Side-chain replacements in a minibinder against a DUF3231 family protein

The starting design was a helical minibinder of 78 residues that lay with its first and third helices against the target, a DUF3231 family protein from Siminovitchia fortis. All structures and binding changes described here are the predictions of a computational model, not experimental observations.

Target sequence: MPLTSSELATLWIVYQKKTMMVRVVDYLLSKNQDPECIEVLQTFYEGETEFVSELAQIFKQEGAVVPVGFTEKDVNCDAPRLFDDIFDVMYLRTMMKIATGIHALHMTMAYRKDIMGLYRKSSEFAEEILVSATQC

Starting binder sequence: GESIYELIKELFKLIDELDDDDDDDIIEEIEKVAQKIADKIKNEKGDELKIVILFLMGASLHPKVAKIIIKEILKIAQ

Co-folded model of the target and the binder:
């Protein structure tokens, strides 16, 4: 079953947001020195990167152009450190609170089971990271 | 003044507070802080500008303040 225009649009938006978050967290990881904070940030980075790959595969399978998104060229990890270790995790927690709701909304807008499943997994992952960030 | 680091910290603290209390005073404070961030960064170039813009883009995902934050991002581009 082909993607609806709404499904394609939400996939495009989510791809941009996830690639953005990957770049920001890559920068944070390059500066953070607290092992517990690093573990949360790294877990997010790895999971979010996997979601980006899954999204890219969906675009390819549908014959759509894979968006460029945000890349390594958009953030220089050698740039000076702006924040402290605790803020990095508080920032991630705030972003995961927002993401949990956004992905749940996108799931309710989807019609294909694989797209609904992707958004459900993304929302669950955001919630898991939120819990880990809160405990850090 | 306040450093851009401290302003971004304050911005995200206020966004968290907004979720607990949907108060127009908190929204007004978010607008003031976002304006200060935009004013401080608009003359910067390179890597710091890029990072700050990405943090503002993150804040713009919050539905109650999206318009306010996007307005300030657009001022930086001009």
């Amino acid at each position: 079953m082909p993607l609806t225009s709404s499904e394609l649009a939400t996939l495009w938006i989510v791809y941009q947001k996830k690639t953005m978050m990957v770049r920001v967290v890559d920068y944070l990881l390059s500066k953070n020195q607290d092992p517990e904070c690093i573990e949360v940030l790294q877990t997010f980075y790895e999971g979010e990167t996997e979601f980006v790959s899954e999204l890219a595969q969906i675009f390819k399978q549908e014959g759509a152009v894979v968006p460029v998104g945000f890349t390594e060229k958009d953030v220089n990890c050698d740039a000076p450190r702006l924040f402290d270790d605790i803020f990095d995790v508080m920032y991630l927690r705030t972003m995961m609170k927002i993401a949990t709701g956004i992905h749940a909304l996108h799931m309710t807008m989807a019609y294909r089971k694989d797209i609904m499943g992707l958004y459900r997994k993304s929302s669950e992952f955001a919630e898991e990271i939120l819990v880990s960030a809160t405990q850090c | 003044g306040e450093s851009i680091y401290e302003l971004i910290k304050e911005l995200f603290k206020l966004i968290d507070e907004l979720d607990d209390d949907d108060d127009d005073d908190i929204i007004e404070e978010i607008e003031k802080v976002a304006q200060k961030i935009a004013d401080k960064i608009k003359n910067e170039k390179g890597d710091e500008l890029k990072i700050v813009i990405l943090f503002l883009m993150g804040a713009s995902l919050h539905p109650k303040v999206a318009k306010i934050i996007i307005k300030e991002i657009l001022k930086i581009a001009q």

On the binder's first helix, Tyr5, Ile8 and Phe12 covered a hydrophobic stretch of the target that included Phe83, Phe87 and Tyr91. Binder Lys9 formed a salt bridge with target Asp84, as did binder Asp16 and Asp19 with target Lys97. The third helix ran from the target loop around Asn76 to target Lys17, with its Ile51, Leu54 and Phe55 facing the target's Val24, Tyr27 and neighboring nonpolar residues. Each mutant was made from the running best and compared with it, and every replacement was in the binder.

The first mutant changed Asp47 to Glu, Lys50 to Arg and Met57 to Ile. It ranked about the same, and the starting design was retained. Glu47 still touched target Asn76 and Ala79 but lacked the hydrogen bond to Asn76, while Arg50 stayed as peripheral as the lysine. Ile57 kept target Met20 and lost Phe70. Each replacement preserved charge or hydrophobicity, which may explain the tolerance.

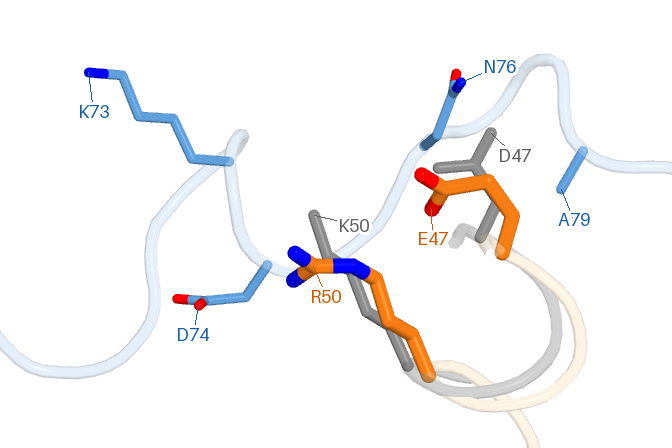
Asp47 to Glu and Lys50 to Arg near target Lys73, Asp74, Asn76 and Ala79, with old side chains gray, new ones orange and target residues blue. Only one of the repeated predictions is pictured each time, with dashes for its possible hydrogen bonds; the text goes by what most predictions agree on, which may be fewer bonds.

Changing Glu48 to Asn, Lys50 to Arg and Gly58 to Lys gave a mutant predicted to bind far worse. The model could not place it reliably. Glu48 had rested against target Leu82, and Gly58 had lain close to target Met20 and Met95. A long, charged lysine may have fitted poorly among those methionines, although the loss of Glu48 could also have mattered.

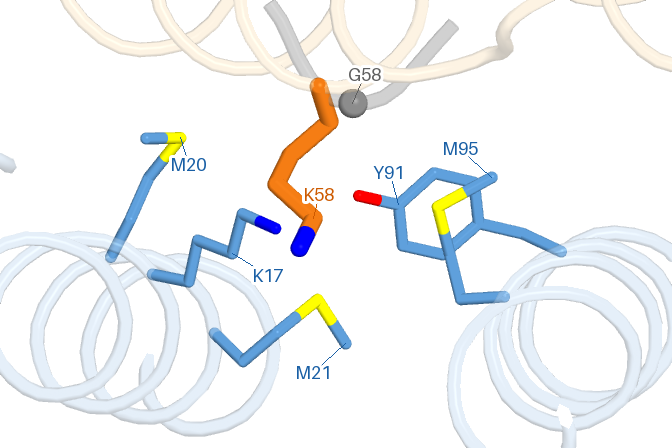
Gly58 to Lys among target Lys17, Met20, Met21, Tyr91 and Met95.

With Asp47 to Pro and Leu54 to Ile, predicted affinity decreased. Proline kept the contact with target Ala79 but could not supply the hydrogen bond to Asn76. Ile54 remained on target Val24 and exchanged Phe70 for Val75. Isoleucine branches nearer the backbone than leucine and may have filled this site less well, but the two effects were not separated.

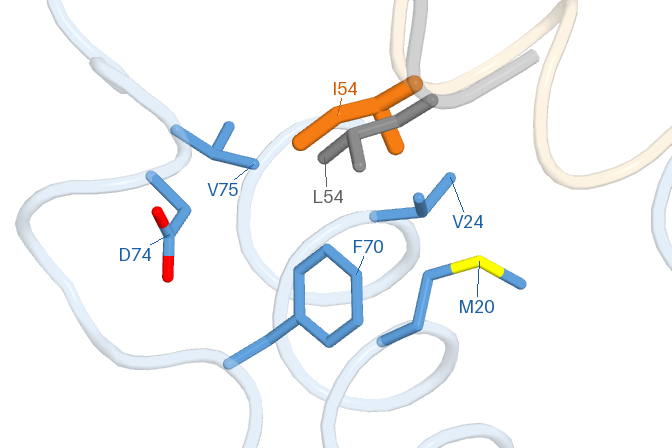
Leu54 to Ile beside target Val24, Phe70 and Val75.

A mutant carrying Lys50 to Gln, Leu54 to Pro and His62 to Tyr ranked worse. Its position on the target was uncertain. Lys50 had contributed little contact, whereas His62 had touched target Ile98 and Leu54 had met Val24 and Phe70. Proline was a likely culprit, since it lacks the backbone amide hydrogen needed in the middle of a helix.

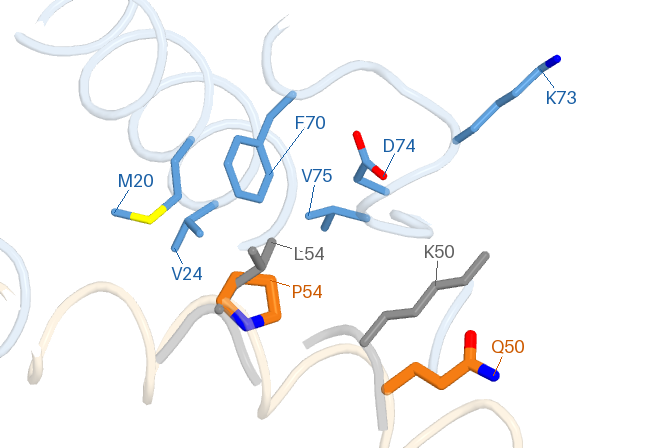
Leu54 to Pro and Lys50 to Gln near target Val24, Phe70, Lys73 and Asp74.

The single replacement Ile51 to Phe left predicted affinity essentially unchanged and was not kept. The ring preserved contacts with target Tyr27, Val75 and Leu82 and also reached Phe83. Elsewhere, binder Tyr5 lost its hydrogen bond to target Asp84, and binder Glu48 left target Leu82. The gains and losses may have cancelled.

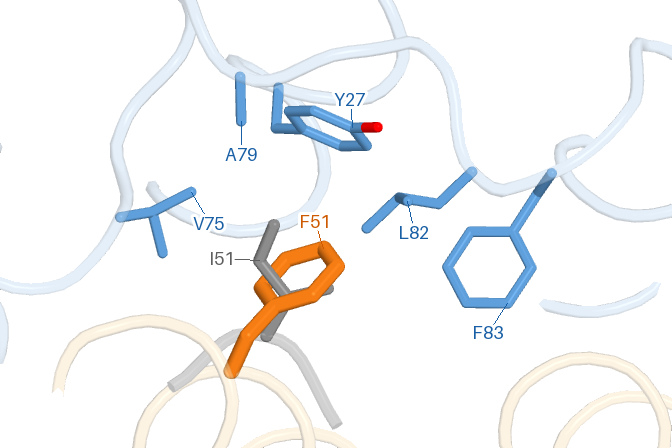
Ile51 to Phe among target Tyr27, Val75, Leu82 and Phe83.

When Phe55 was changed to Glu, the mutant was predicted to bind worse. No dependable arrangement of the complex emerged. Phe55 had been surrounded by target Val24, Phe83, Phe87 and Tyr91. Glutamate probably both removed aromatic packing and brought a charge into a site where it would have to shed water without a compensating partner.

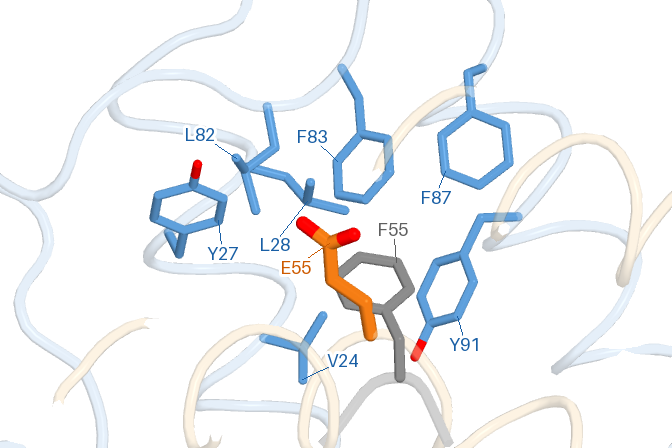
Phe55 to Glu, laid onto the earlier design's pose, among target Val24, Phe83, Phe87 and Tyr91.

Ile8 to Leu together with Leu61 to Phe ranked better, and this mutant became the running best. Leu8 touched target Phe83, just as isoleucine had. Leu61 had met only target Lys17, but Phe61 extended to Met20 and Met95. Flexible methionine side chains fit well around aromatic rings, making Phe61 the more plausible source of the gain, though it was not tested alone.

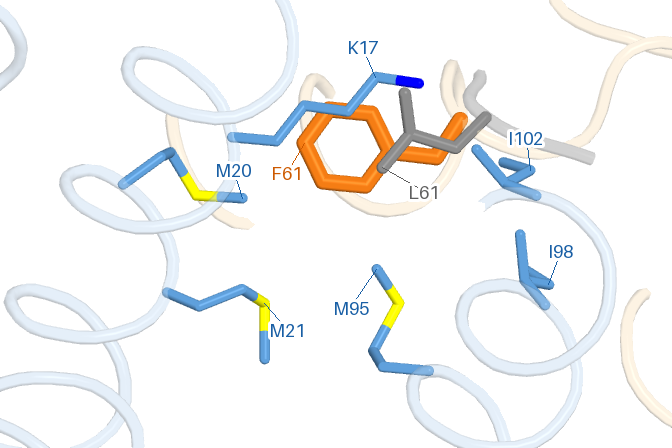
Leu61 to Phe beside target Lys17, Met20 and Met95.

The next mutant combined Lys9 to Phe, Val52 to Ala and Ile76 to Val. Predicted affinity rose, and all three were carried forward. Position 9 gave up its salt bridge to target Asp84 and instead lay against Ile86, Phe87 and Met90, while binder Tyr5 and Leu8 also gained contact with target Phe87. Neither Ala52 nor Val76 touched the target consistently. Covering this nonpolar patch may therefore have been worth more than an exposed ion pair.

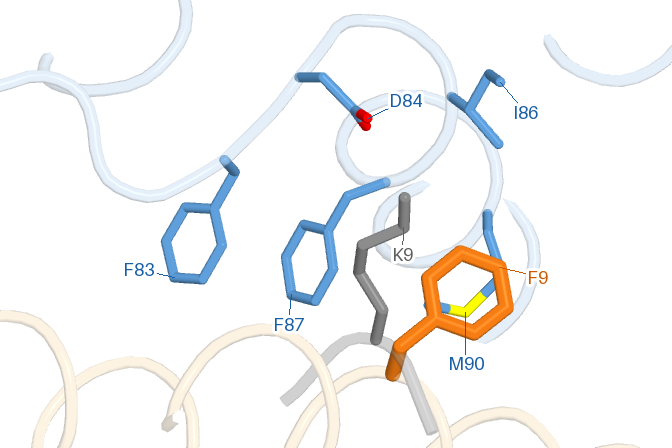
Lys9 to Phe near target Asp84, Ile86, Phe87 and Met90.

Returning Phe9 to Lys while changing Ile51 to Leu made predicted affinity fall sharply. The salt bridge to target Asp84 came back, but position 9 lost Ile86 and Met90, and binder Tyr5 and Leu8 lost target Phe87. Leu51 kept target Tyr27 and Leu82 but no longer reached Phe83. The result was consistent with a preference for Phe9, though Leu51 may have shared the blame.

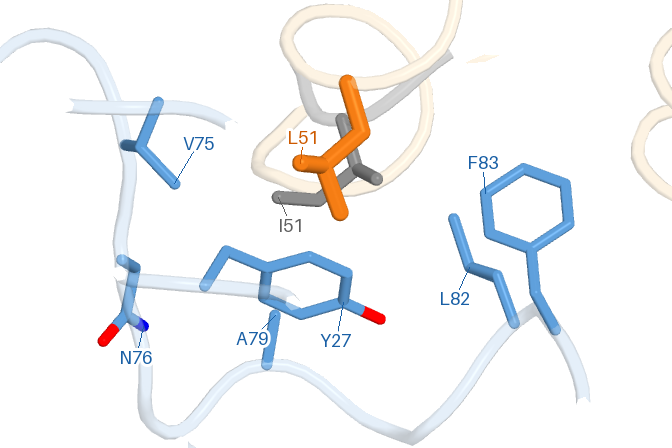
Ile51 to Leu near target Tyr27, Leu82 and Phe83.

With Ile15 to Phe and Leu54 to Val, the design was expected to be a much weaker binder. The model did not settle on a binding position. Leu54 had by then spanned target Arg23, Val24, Phe70 and Val75, a reach that the shorter valine probably could not match. Ile15 had only grazed target Thr94 and Ile98, but a ring there might have crowded the binder's own helices.

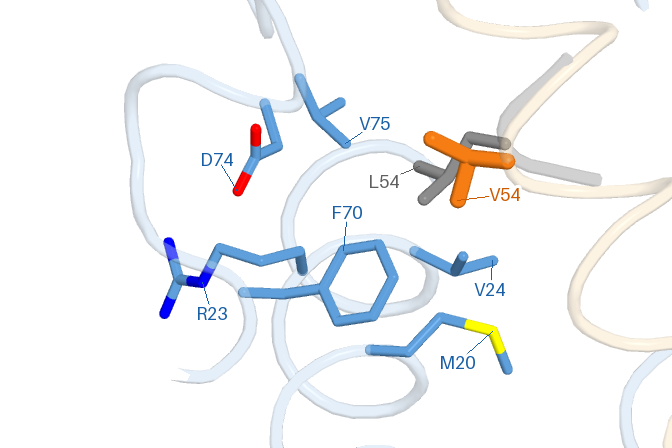
Leu54 to Val among target Arg23, Val24, Phe70 and Val75.

On its own, Phe12 to Thr ranked far worse. Threonine touched the same target residues, Met90, Tyr91 and Thr94, but a small, partly polar side chain covers much less surface than a ring. Binder Leu8 also lost target Phe87, and binder Phe9 lost target Ile86. Phe12 thus seemed to help seat the neighboring part of the first helix.

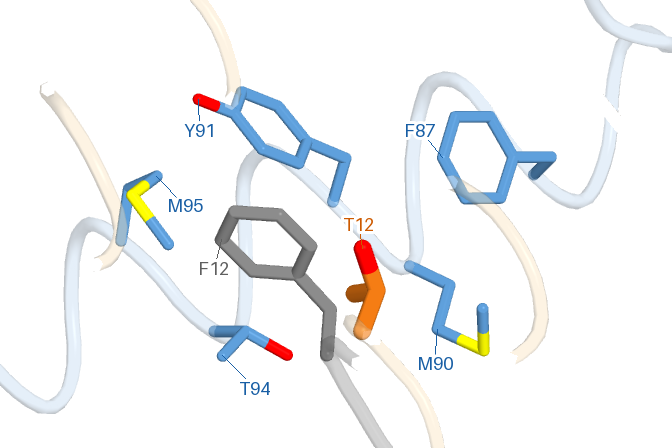
Phe12 to Thr against target Met90, Tyr91 and Thr94.

Replacing both Phe9 and Phe55 with Ala greatly decreased predicted affinity. The complex could no longer be modelled with confidence. Phe9 had covered target Ile86, Phe87 and Met90, and Phe55 had filled the pocket lined by target Val24, Tyr27, Leu28, Phe83, Phe87 and Tyr91. Methyl groups presumably left both sites underfilled, weakening the hold of both helices at once.

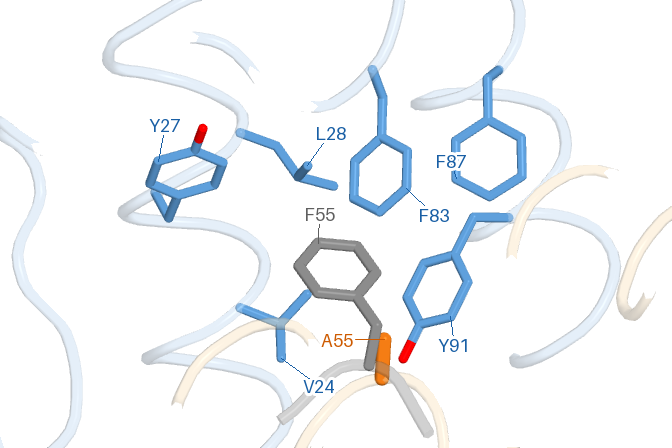
Phe55 to Ala among target Val24, Tyr27, Leu28, Phe83, Phe87 and Tyr91.

A mutant with Asp20 to Tyr and Gly58 to Thr was predicted to bind better and became the running best. Position 20 made no lasting target contact before or after. Thr58, however, fitted against target Met20 and Met21 and formed a hydrogen bond with Tyr91. Unlike the lysine tried earlier, a compact, uncharged side chain apparently suited the gap left by glycine, although a contribution from Tyr20 could not be excluded.

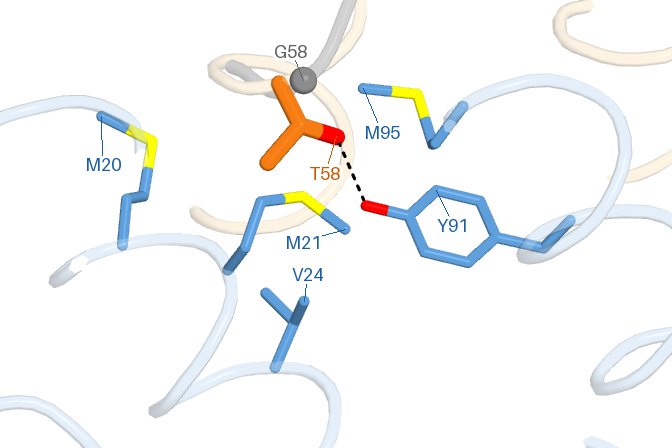
Gly58 to Thr beside target Met20, Met21 and Tyr91.

Phe9 to Tyr, made alone, ranked worse. The ring still met target Phe87 and Met90 but lost Ile86. Tyrosine differs from phenylalanine only by a hydroxyl, and that group gained no hydrogen bond to the target. The patch appeared to favor a wholly nonpolar ring.

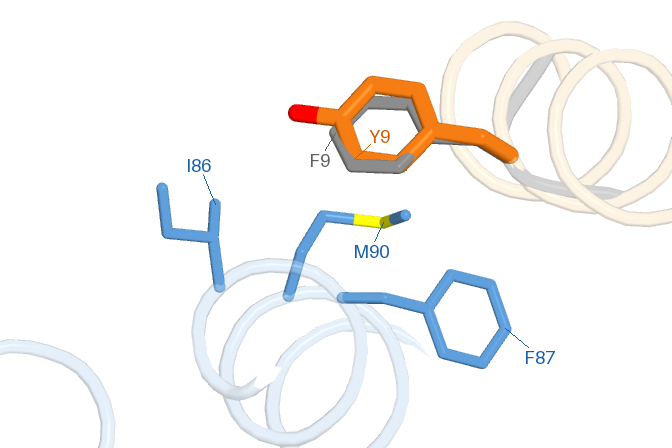
Phe9 to Tyr beside target Ile86, Phe87 and Met90.

Combining Phe9 to Tyr with Lys13 to Phe and Phe61 to Tyr gave a design predicted to bind far worse. Tyr9 again lost target Ile86, and Phe13, like the lysine, only brushed target Met90. Tyr61 formed a hydrogen bond to the backbone of target Lys17 but lost Met20. The drop exceeded that for Tyr9 alone, suggesting a further cost from Phe13, Tyr61 or both.

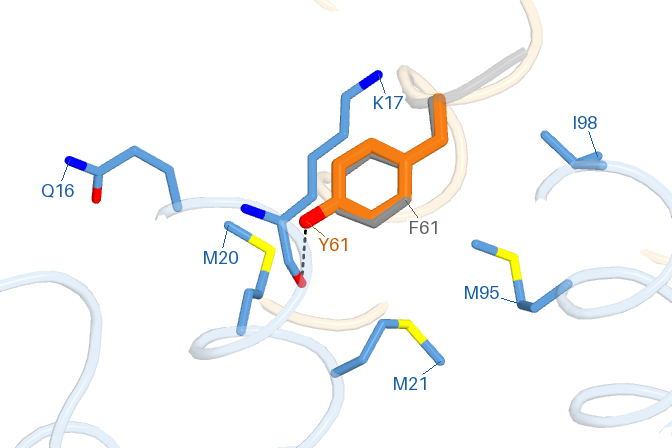
Phe61 to Tyr near target Lys17, Met20, Met21 and Met95.

Changing Asp19 to Leu increased predicted affinity, and the replacement was kept. Despite its salt bridge in the starting design, Asp19 had no persistent target contact in the running best. Leu19 lay against target Lys97 and Ile98, and binder Tyr20 gained a hydrogen bond to target Lys97. Lysine has a long hydrocarbon stem, which with the adjacent isoleucine probably offered leucine a useful nonpolar surface.

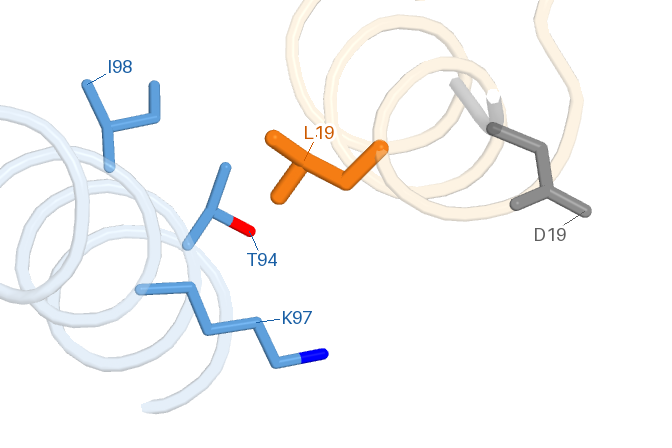
Asp19 to Leu near target Thr94, Lys97 and Ile98.

The mutant with Tyr5 to His, Asp16 to Ala and Leu54 to Ile ranked far worse. The binder shifted on the target. His5 lost the tyrosine's contacts with target Phe83 and Phe87 and its hydrogen bond to Asp84, and Ala16 lost the salt bridge to target Lys97. Ile54 left the leucine's site and touched target Phe83. Altering several anchors together may have allowed the slide.

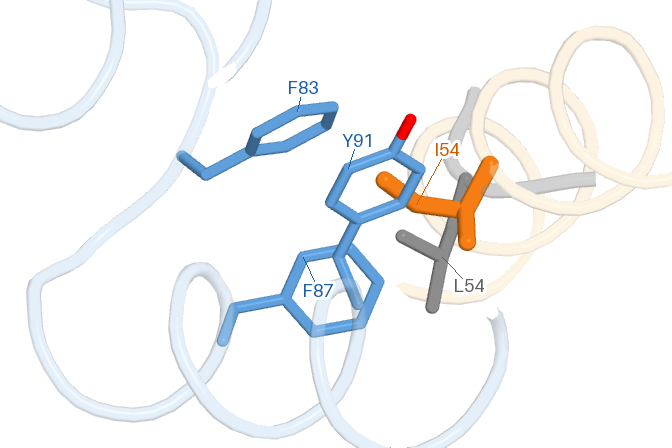
Leu54 to Ile, with the old binder laid onto the new pose, near target Phe83, Phe87 and Tyr91.

Predicted affinity fell steeply with Ile51 to Tyr, Ala52 to Val and His62 to Val. Tyr51 reached further along the target loop and formed a hydrogen bond to the backbone of Cys77, while positions 52 and 62 kept their former contacts. Elsewhere, binder Thr58 lost target Met20, and binder Tyr20 lost its hydrogen bond to target Lys97. The contacts did not clearly explain so large a drop.

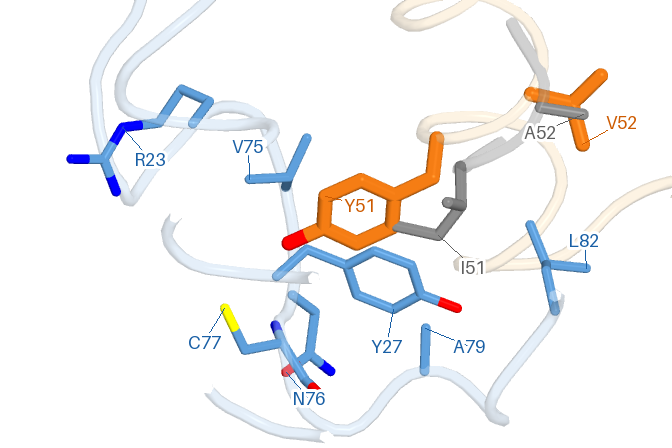
Ile51 to Tyr and Ala52 to Val near target Tyr27, Val75, Cys77, Ala79 and Leu82.

Glu48 to Gln paired with Ile51 to Phe was expected to give a much weaker binder. Its placement was unreliable. Glu48 had touched target Leu82, and Ile51 had met target Tyr27 and Ala79. Because Phe51 alone had been tolerated in the starting design, either the loss of Glu48 mattered or the altered interface no longer accommodated the ring.

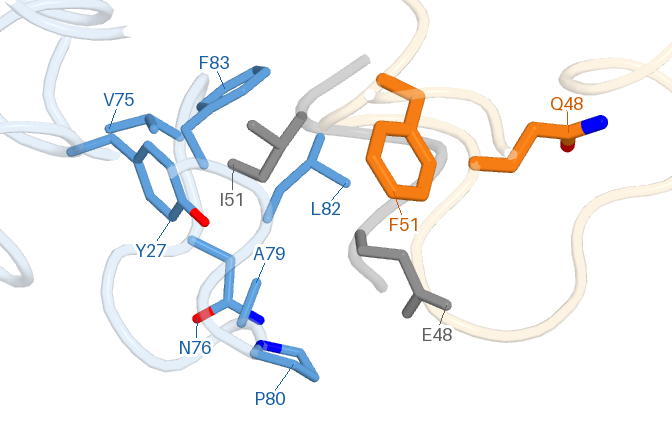
Ile51 to Phe and Glu48 to Gln, laid onto the earlier design's pose, near target Tyr27, Ala79 and Leu82.

The best design overall was the mutant that introduced Leu19. It carried Leu8, Phe9, Leu19, Tyr20, Ala52, Thr58, Phe61 and Val76, ranked far better than the start, and had a confidently predicted interface.

Final binder sequence: GESIYELLFELFKLIDELLYDDDDDIIEEIEKVAQKIADKIKNEKGDELKIAILFLMTASFHPKVAKIIIKEILKVAQ

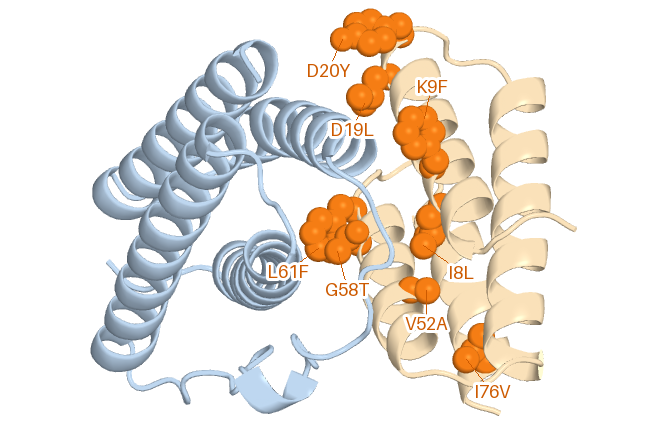
The final complex, with the target pale blue, the binder pale orange and side chains that differ from the start as orange spheres.

For this target, the predictions favored broad hydrophobic coverage by two helices. Phenylalanine was preferred at binder positions 9, 12 and 55, against the surface around target Phe83, Phe87, Met90 and Tyr91, and leucine at 19, against target Lys97 and Ile98. With less certainty, since they were tested only in combinations, the model favored leucine at 54 and, beside the target's methionines, a compact threonine at 58 and phenylalanine at 61. Hydrophobic Ile51 and the polar contacts from binder Tyr5 to target Asp84 and binder Asp16 to target Lys97 also appeared worth keeping.

The predictions argued against shrinking the central aromatic side chains, adding a hydroxyl at position 9, or placing a charge at 55. Mutants with lysine at 58, proline or a beta-branched residue at 54, or an amide in place of Glu48 also ranked worse, always alongside other replacements. In these models, a new hydrogen bond or a restored salt bridge did not rescue a mutant that had lost nonpolar packing.